# Mutating a nanobody against a cyanobacterial KH domain

The target was a KH domain-containing protein from Cyanophyceae.

Target sequence: MPDYATLTRLLIEPLVEDPASLHIDLEATCGGGRIWVRVSFDNQDKGRVFGRGGRTLTAIRQILISSALMVGQRLNVEVHNPMARPDHPSRRGDWA

Starting nanobody, numbered sequentially: EVQLVESGGGLVQAGGSLRLSCVASGITLAGKFVAWYRQPPGNERDWVATIVKTHTFYADSVKGRFTVSRDNAKNTLYLQMNSLEPEDTATYYCWDAKDDIWGQGTLVTVSS

Predicted structure:
């Protein structure tokens, strides 16, 4: 099976200033049929990782999803938002 | 200033081959996340291929026909396109993800 943590690091690490700030967490659900890739990095790199109009993150998602589909898995990429929305209860969807 | 310049586009018959080049100046491409996109007439830009370090990734529609590569000494990204089909007709762009820099594009027309 693809090593999604290594692949995600390969794709995002060139975009961040400090590789040590890049954290990747994997969760498998649905008996291993669905993979959750959770990524966090220094907030200063948000613009570079997302890109204009989210284009860069979309490119990364496409590669990861395509790799998962090759082995019959579905994959989601979530970017951890270091700032919660303190003025309203938020869904756990504050992840990008 | 950072610049990407594509070349190598042209008219080719179905089944033919073309090699596109993207020469970078103002940045070094080695190790970077760089990609080819294409924009068919009247459509949005579609991802074609990506290279990061030595790893390559391809859209399903081009797997086995297209090869992306990089010559670090020439600071140049390549796209070798084989077994071309009319559906490959598009303007091809290279893209540097970190800086979000595009080239001007090079037109590829595949005739039946």
């Amino acid at each position: 099976m693809p090593d999604y943590a290594t692949l995600t690091r390969l794709l995002i690490e060139p975009l961040v200033e400090d590789p040590a700030s890049l954290h990747i967490d994997l969760e498998a659900t649905c008996g291993g049929g669905r993979i959750w890739v959770r990524v966090s990095f220094d907030n200063q790199d948000k613009g570079r990782v997302f890109g204009r109009g989210g284009r860069t993150l979309t490119a990364i998602r496409q590669i990861l999803i395509s790799s998962a589909l090759m082995v019959g898995q579905r994959l989601n990429v979530e970017v951890h938002n270091p700032m919660a929305r303190p003025d309203h209860p938020s869904r756990r969807g504050d992840w990008a | 200033e950072v610049q990407l310049v594509e070349s190598g586009g042209g008219l080719v018959q179905a089944g033919g081959s073309l090699r596109l080049s993207c020469v970078a100046s103002g940045i070094t491409l080695a190790g970077k996340f760089v990609a080819w996109y294409r924009q068919p007439p009247g459509n949005e830009r579609d991802w074609v291929a990506t290279i990061v370090k030595t790893h390559t990734f391809y859209a399903d529609s081009v797997k086995g026909r297209f090869t992306v590569s990089r010559d670090n000494a020439k600071n140049t990204l390549y796209l070798q396109m084989n077994s071309l089909e009319p559906e490959d007709t598009a303007t091809y762009y290279c893209w540097d993800a970190k800086d979000d820099i595009w080239g001007q594009g090079t037109l590829v027309t595949v005739s039946s």

All structures and binding effects described here were computed, and none was measured.

## Round 1

K53G and H55Y, both in CDR2, were predicted to weaken binding. The nanobody's Lys53 and His55 had rested against Leu10 in a target helix, and the mutant could not be placed reliably. Glycine removed a side chain and loosened the backbone, while tyrosine added bulk; either could have been responsible.

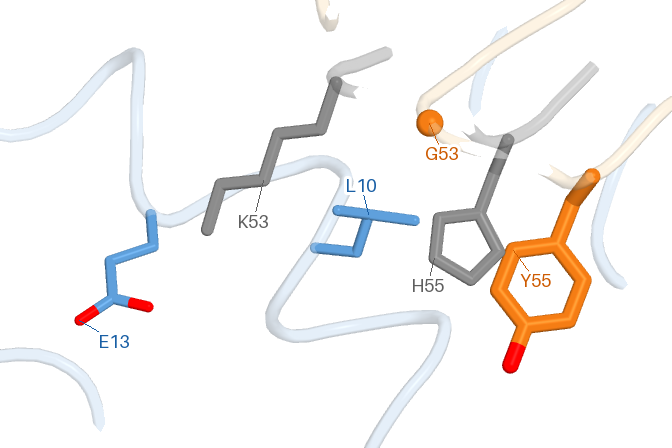
H55Y and K53G near target Leu10 and Glu13, with old side chains gray, new ones orange and target residues blue. Here and below, any dashes link polar atoms that lie close in one sampled model; the text follows the consensus of the predictions, so the two can differ.

## Round 2

With F33V in CDR1 and V52P and F57P in CDR2, the nanobody was predicted to bind much more weakly. Phe33 had contacted target Leu11 and Ile60, Val52 had met Leu10, and Phe57 had covered Leu7, Leu11 and Ile63. No dependable binding pose remained. Removing both rings probably left this hydrophobic patch poorly covered, and the prolines may have distorted CDR2.

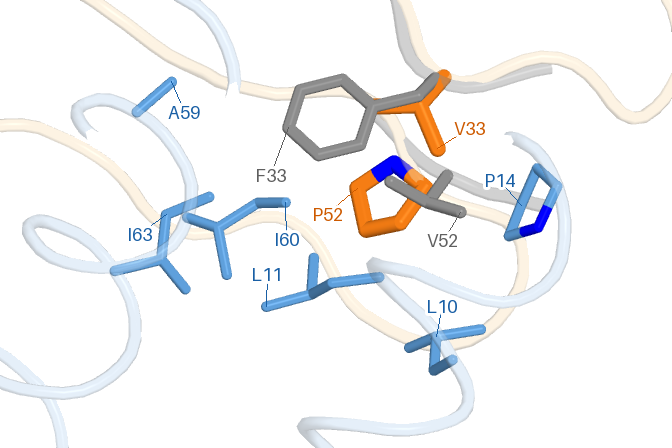
F33V and V52P, laid onto the baseline pose, near target Leu10, Leu11 and Ile60.

## Round 3

G31A, F33I and F57Y together gave far weaker predicted binding. Gly31 in CDR1 had only grazed target Pro14, whereas both phenylalanines had sat on the hydrophobic patch. Isoleucine lacks a flat ring, and tyrosine brings a hydroxyl that is costly to bury. With the mutant's position uncertain, these explanations remained tentative.

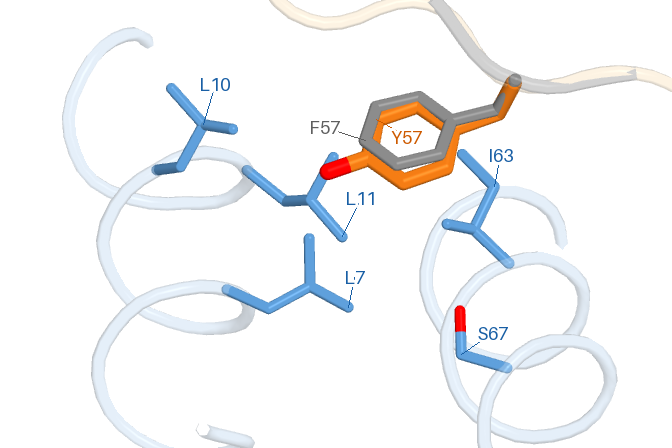
F57Y, laid onto the baseline pose, near target Leu7, Leu11 and Ile63.

## Round 4

The CDR1 pair G31P and F33L was predicted to bind more weakly than the baseline. Proline stiffened the loop where glycine had brushed target Pro14, and leucine replaced the ring beside Leu11 and Ile60. The model settled on no convincing complex.

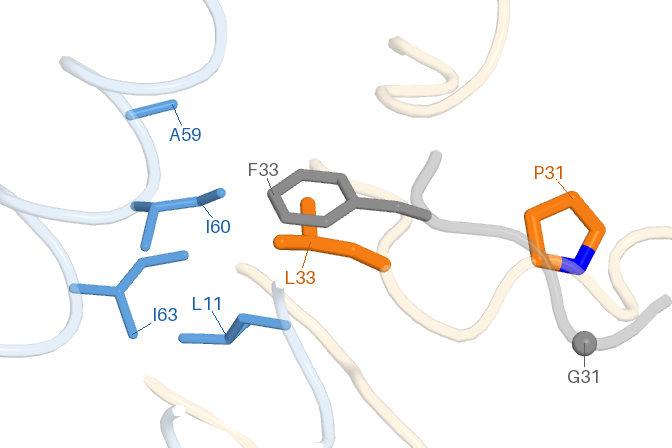
F33L and G31P near target Leu11, Ile60 and Ile63.

## Round 5

F33L alone also lowered predicted affinity. The fit against target Leu11 and Ile60 gave way to an uncertain pose, this time through a single substitution. Because leucine is also hydrophobic, the result suggested that phenylalanine's size and flat shape mattered.

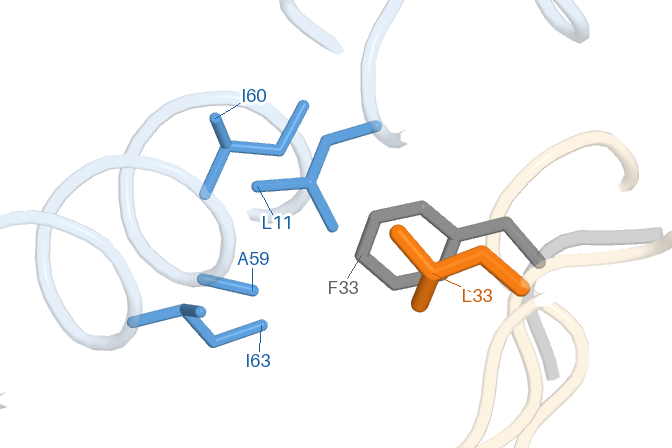
F33L near target Leu11, Ile60 and Ile63.

## Round 6

Combining F57M with W95Y in CDR3 produced a nanobody predicted to bind more weakly. Phe57 had spanned target Leu7, Leu11 and Ile63, while Trp95 had lain along the helix bearing Arg55, Thr56 and Ala59. Flexible methionine may have been a poor substitute for a rigid ring, but no reliable pose emerged to separate the two effects.

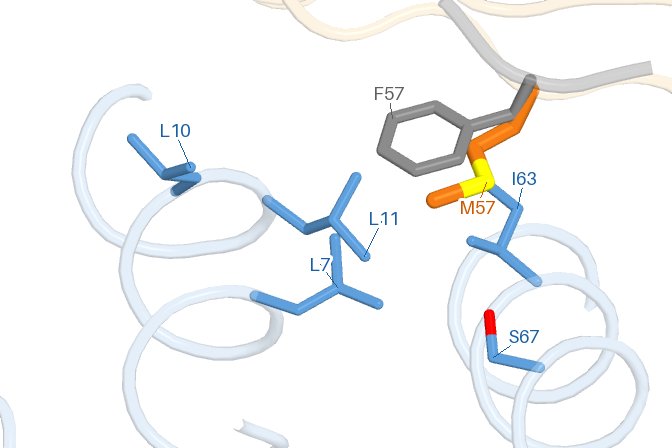
F57M near target Leu7, Leu11 and Ile63.

## Round 7

Predicted binding fell sharply with F33I and the CDR3 mutation D100S. Besides losing the Phe33 ring, the nanobody gave up a negative charge that had lightly contacted target Arg52 and Arg55. Its placement became uncertain, and either loss could have contributed.

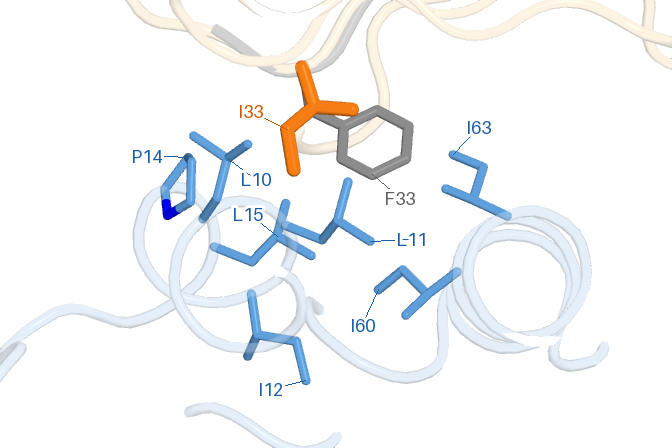
F33I, laid onto the baseline pose, near target Leu11, Leu15 and Ile60.

## Round 8

A97Y, in CDR3, was predicted to make the nanobody bind more weakly. Ala97 had just reached target Leu15 and Thr56. The tyrosine variant had no trustworthy pose, perhaps because the gap was too small for a ring. The starting sequence was still the baseline.

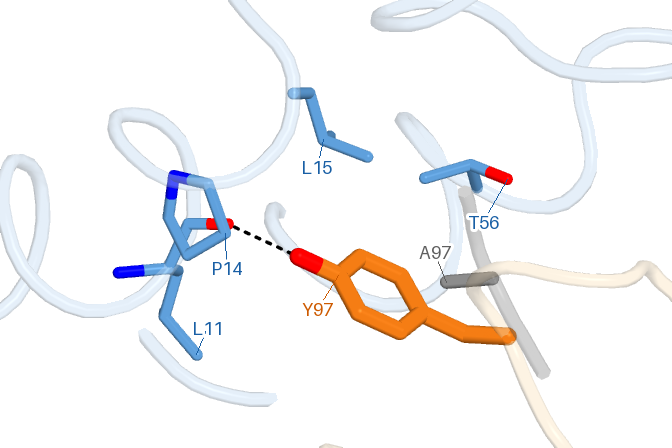
A97Y near target Leu15 and Thr56.

## Round 9

T50I in CDR2, with K98I and D100Y in CDR3, led to weaker predicted binding. Thr50 had touched target Ile63, and Lys98 had contacted Leu15 and the like-charged Arg48. The mutations removed that potential repulsion, but also the acid near Arg52 and Arg55. The new contacts could not be established, leaving the cause unresolved.

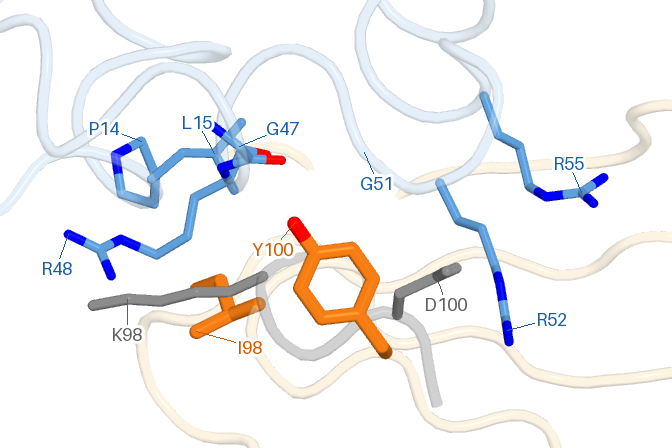
K98I and D100Y, laid onto the baseline pose, near target Leu15, Arg48, Arg52 and Arg55.

## Round 10

A nanobody carrying A30E, T50F and D100E was predicted to bind more tightly and became the baseline. Phe50 kept threonine's contact with target Ile63 and reached Ala59 too, extending the nonpolar coverage. Glu100, one carbon longer than aspartate, lay against Arg48 and formed a salt bridge with it. Position 30 in CDR1 made no lasting contact before or after, and Trp95 lost its contact with Arg55. Positions 50 and 100 offered plausible explanations, although neither was tested alone.

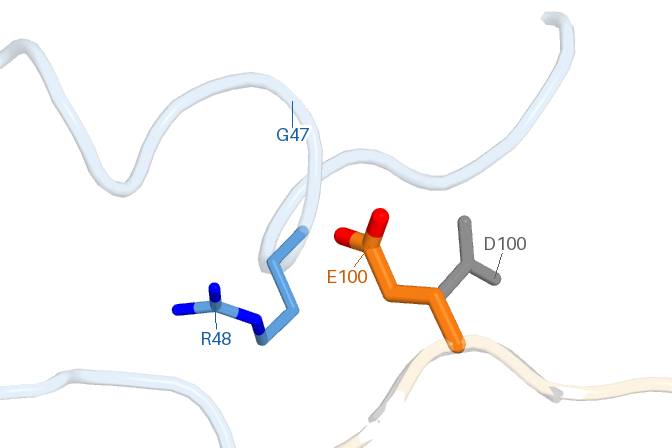
D100E near target Gly47 and Arg48, with the previous binder laid onto the new pose.

## Round 11

W95F and K98Y tightened predicted binding further, and both were carried forward. In the baseline, Lys98 had hydrogen-bonded to the backbone of target Val16. Tyr98 instead lay against Leu15 and Arg48, hydrogen-bonded to Glu17 and used its own backbone to bond with Arg48. An uncharged ring with a polar tip seemed well suited to this mixed surface. Phe95 merely grazed Thr56, where tryptophan had skimmed both Leu15 and Thr56, although its smaller size may also have helped.

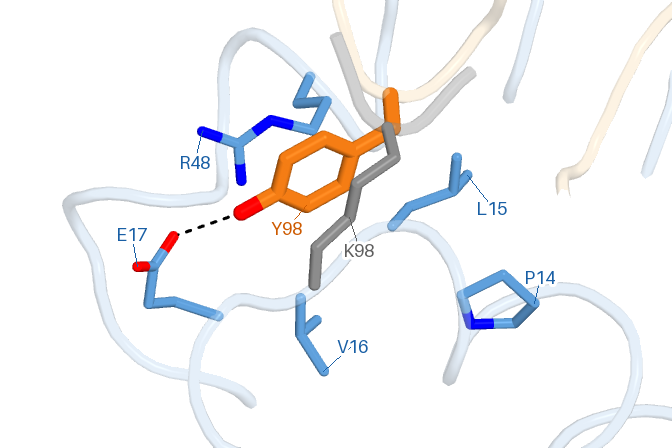
K98Y near target Leu15, Val16, Glu17 and Arg48.

## Round 12

Pairing H55Y with F95W gave a variant predicted to bind far more weakly. Tyr55 kept histidine's contact with target Leu10. Trp95 pressed more closely on Thr56 than phenylalanine had, and the backbone hydrogen bond from nanobody Tyr98 to Arg48 disappeared. The larger ring may have displaced CDR3, but these modest changes did not fully explain so large a drop.

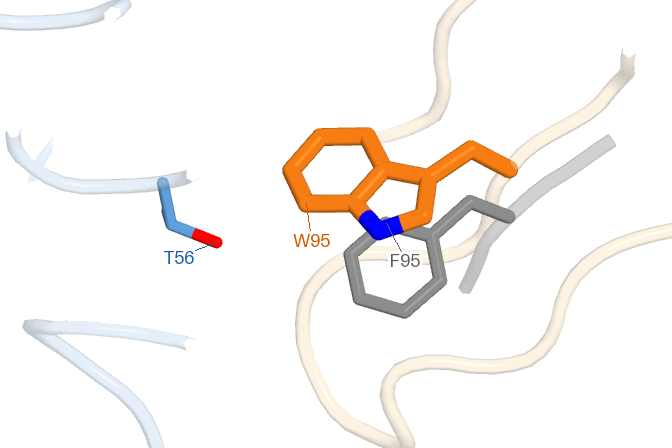
F95W beside target Thr56.

## Round 13

On its own, F95T was predicted to bind more tightly, making it the new baseline. Phenylalanine had brushed target Thr56, whereas threonine made no persistent target contact. Elsewhere, nanobody Phe33 gained a contact with Pro14, framework Asp60 hydrogen-bonded to Ser66, and Glu100 shifted from Arg48 to Gly51. Hydrogen bonds from framework Trp47 to Gln62 and from the Tyr98 backbone to Arg48 were lost. The benefit therefore seemed indirect, with a smaller side chain allowing the surrounding interface to settle differently.

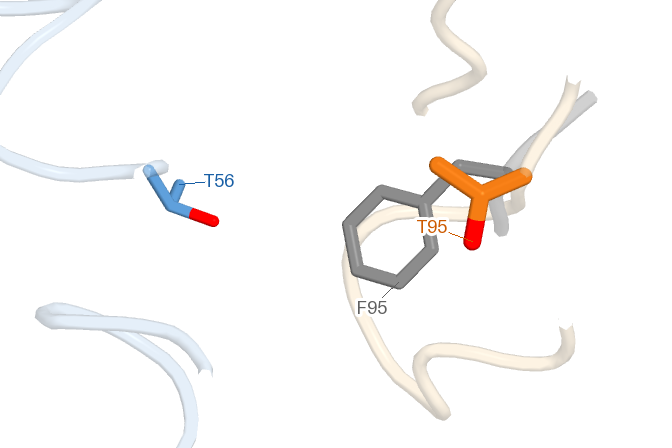
F95T beside target Thr56.

## Round 14

F50T, H55Y and E100D left predicted binding essentially unchanged, so the baseline was kept. Thr50 gave up phenylalanine's contacts with target Ala59 and Ile63, while Tyr55 stayed on Leu10. Glu100 had lain along the target loop at Gly51 and Arg52, hydrogen-bonding to the Arg52 backbone; Asp100 formed a salt bridge with Arg52 instead. Nanobody Phe33 gained contacts with Thr56 and Ile60, and framework Tyr37 bonded to the Arg55 backbone, possibly offsetting the losses. Tyr55 appeared tolerable here, which pointed toward Trp95 as the liability in round 12.

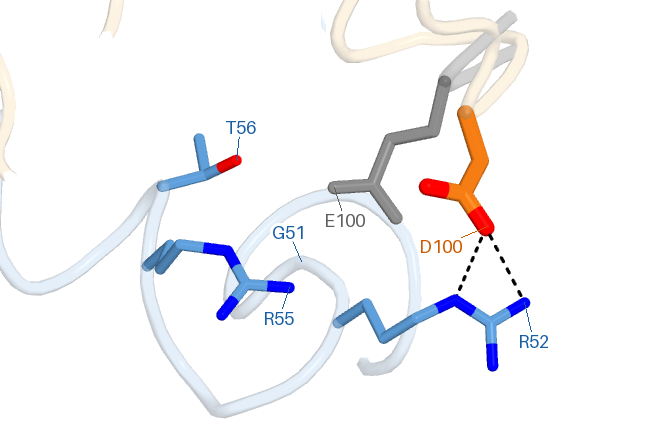
E100D near target Gly51, Arg52 and Arg55.

## Round 15

With F50T, Y98K and E100D, the nanobody was predicted to bind about as tightly as the baseline, which again stood. Lys98 retained the contacts with target Leu15 and Arg48 and replaced tyrosine's hydrogen bond to Glu17 with a salt bridge. Asp100 paired with Arg52, and Thr50 again made no steady contact. Phe33 and Tyr37 gained the same contacts as in round 14, though Phe33 left Pro14. Lysine thus seemed workable at position 98 in this setting.

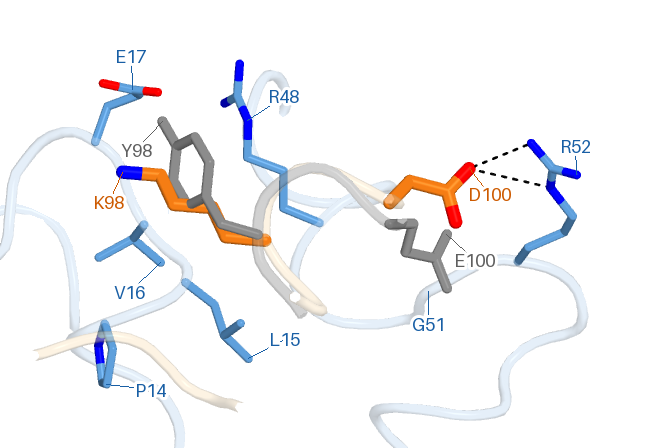
Y98K and E100D near target Leu15, Glu17, Arg48 and Arg52.

## Round 16

The CDR3 pair Y98R and E100Y was predicted to bind more weakly. Arg98 kept the contact with target Leu15, formed a salt bridge with Glu17 and hydrogen-bonded to the Pro14 backbone, but brought a positive charge close to Arg48. Tyr100 reproduced glutamate's contacts with Gly51 and Arg52 without its negative charge. Together they made CDR3 more positive beside an arginine-rich surface, a likely reason for the loss despite the new bonds.

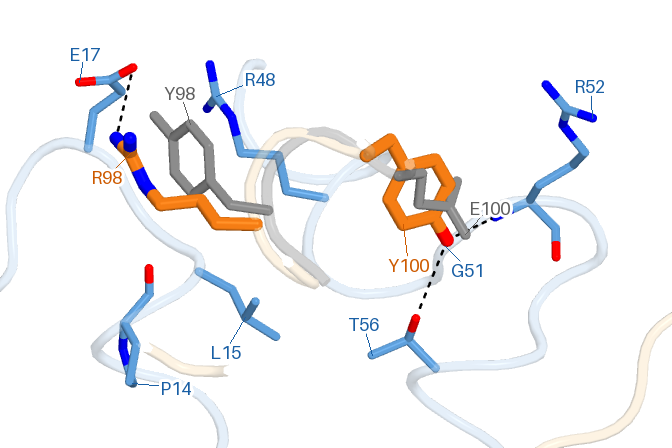
Y98R and E100Y near target Glu17, Arg48, Gly51 and Arg52.

## What the predictions favored

The best design came from round 13 and differed from the start by A30E, T50F, W95T, K98Y and D100E. It had a confidently modelled interface and was predicted to bind far more tightly than the starting nanobody.

Final sequence: EVQLVESGGGLVQAGGSLRLSCVASGITLEGKFVAWYRQPPGNERDWVAFIVKTHTFYADSVKGRFTVSRDNAKNTLYLQMNSLEPEDTATYYCTDAYDEIWGQGTLVTVSS

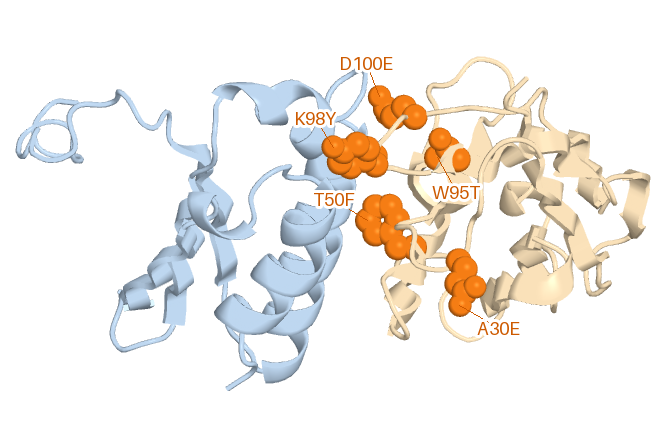
The final complex, with the target pale blue, the nanobody pale orange and side chains that differ from the start shown as orange spheres.

The predictions favored aromatic coverage of the target's hydrophobic helices. Nanobody Phe33 covered Leu11, Pro14 and Leu15, while Phe57 covered Leu7, Leu10, Leu11 and Ile63. Val52 and His55 flanked Leu10, and Trp47 and the more replaceable Phe50 met Ala59 and Ile63. Framework Tyr37 and Trp102 rested against Arg55, and Asp60 bonded to Ser66.

In CDR3, the predictions favored a small residue at 95 and an acid at 100, near target Arg52. Position 98 suited a side chain able to lie across Leu15 and reach Glu17, such as tyrosine or, in one combination, lysine.

The clearest changes to avoid were an aliphatic residue at 33 and a bulky ring at 95 or 97. Replacing Phe57, introducing prolines into CDR1 or CDR2, and removing the acid at 100 also accompanied weaker predicted binding, although each was tested only alongside other mutations.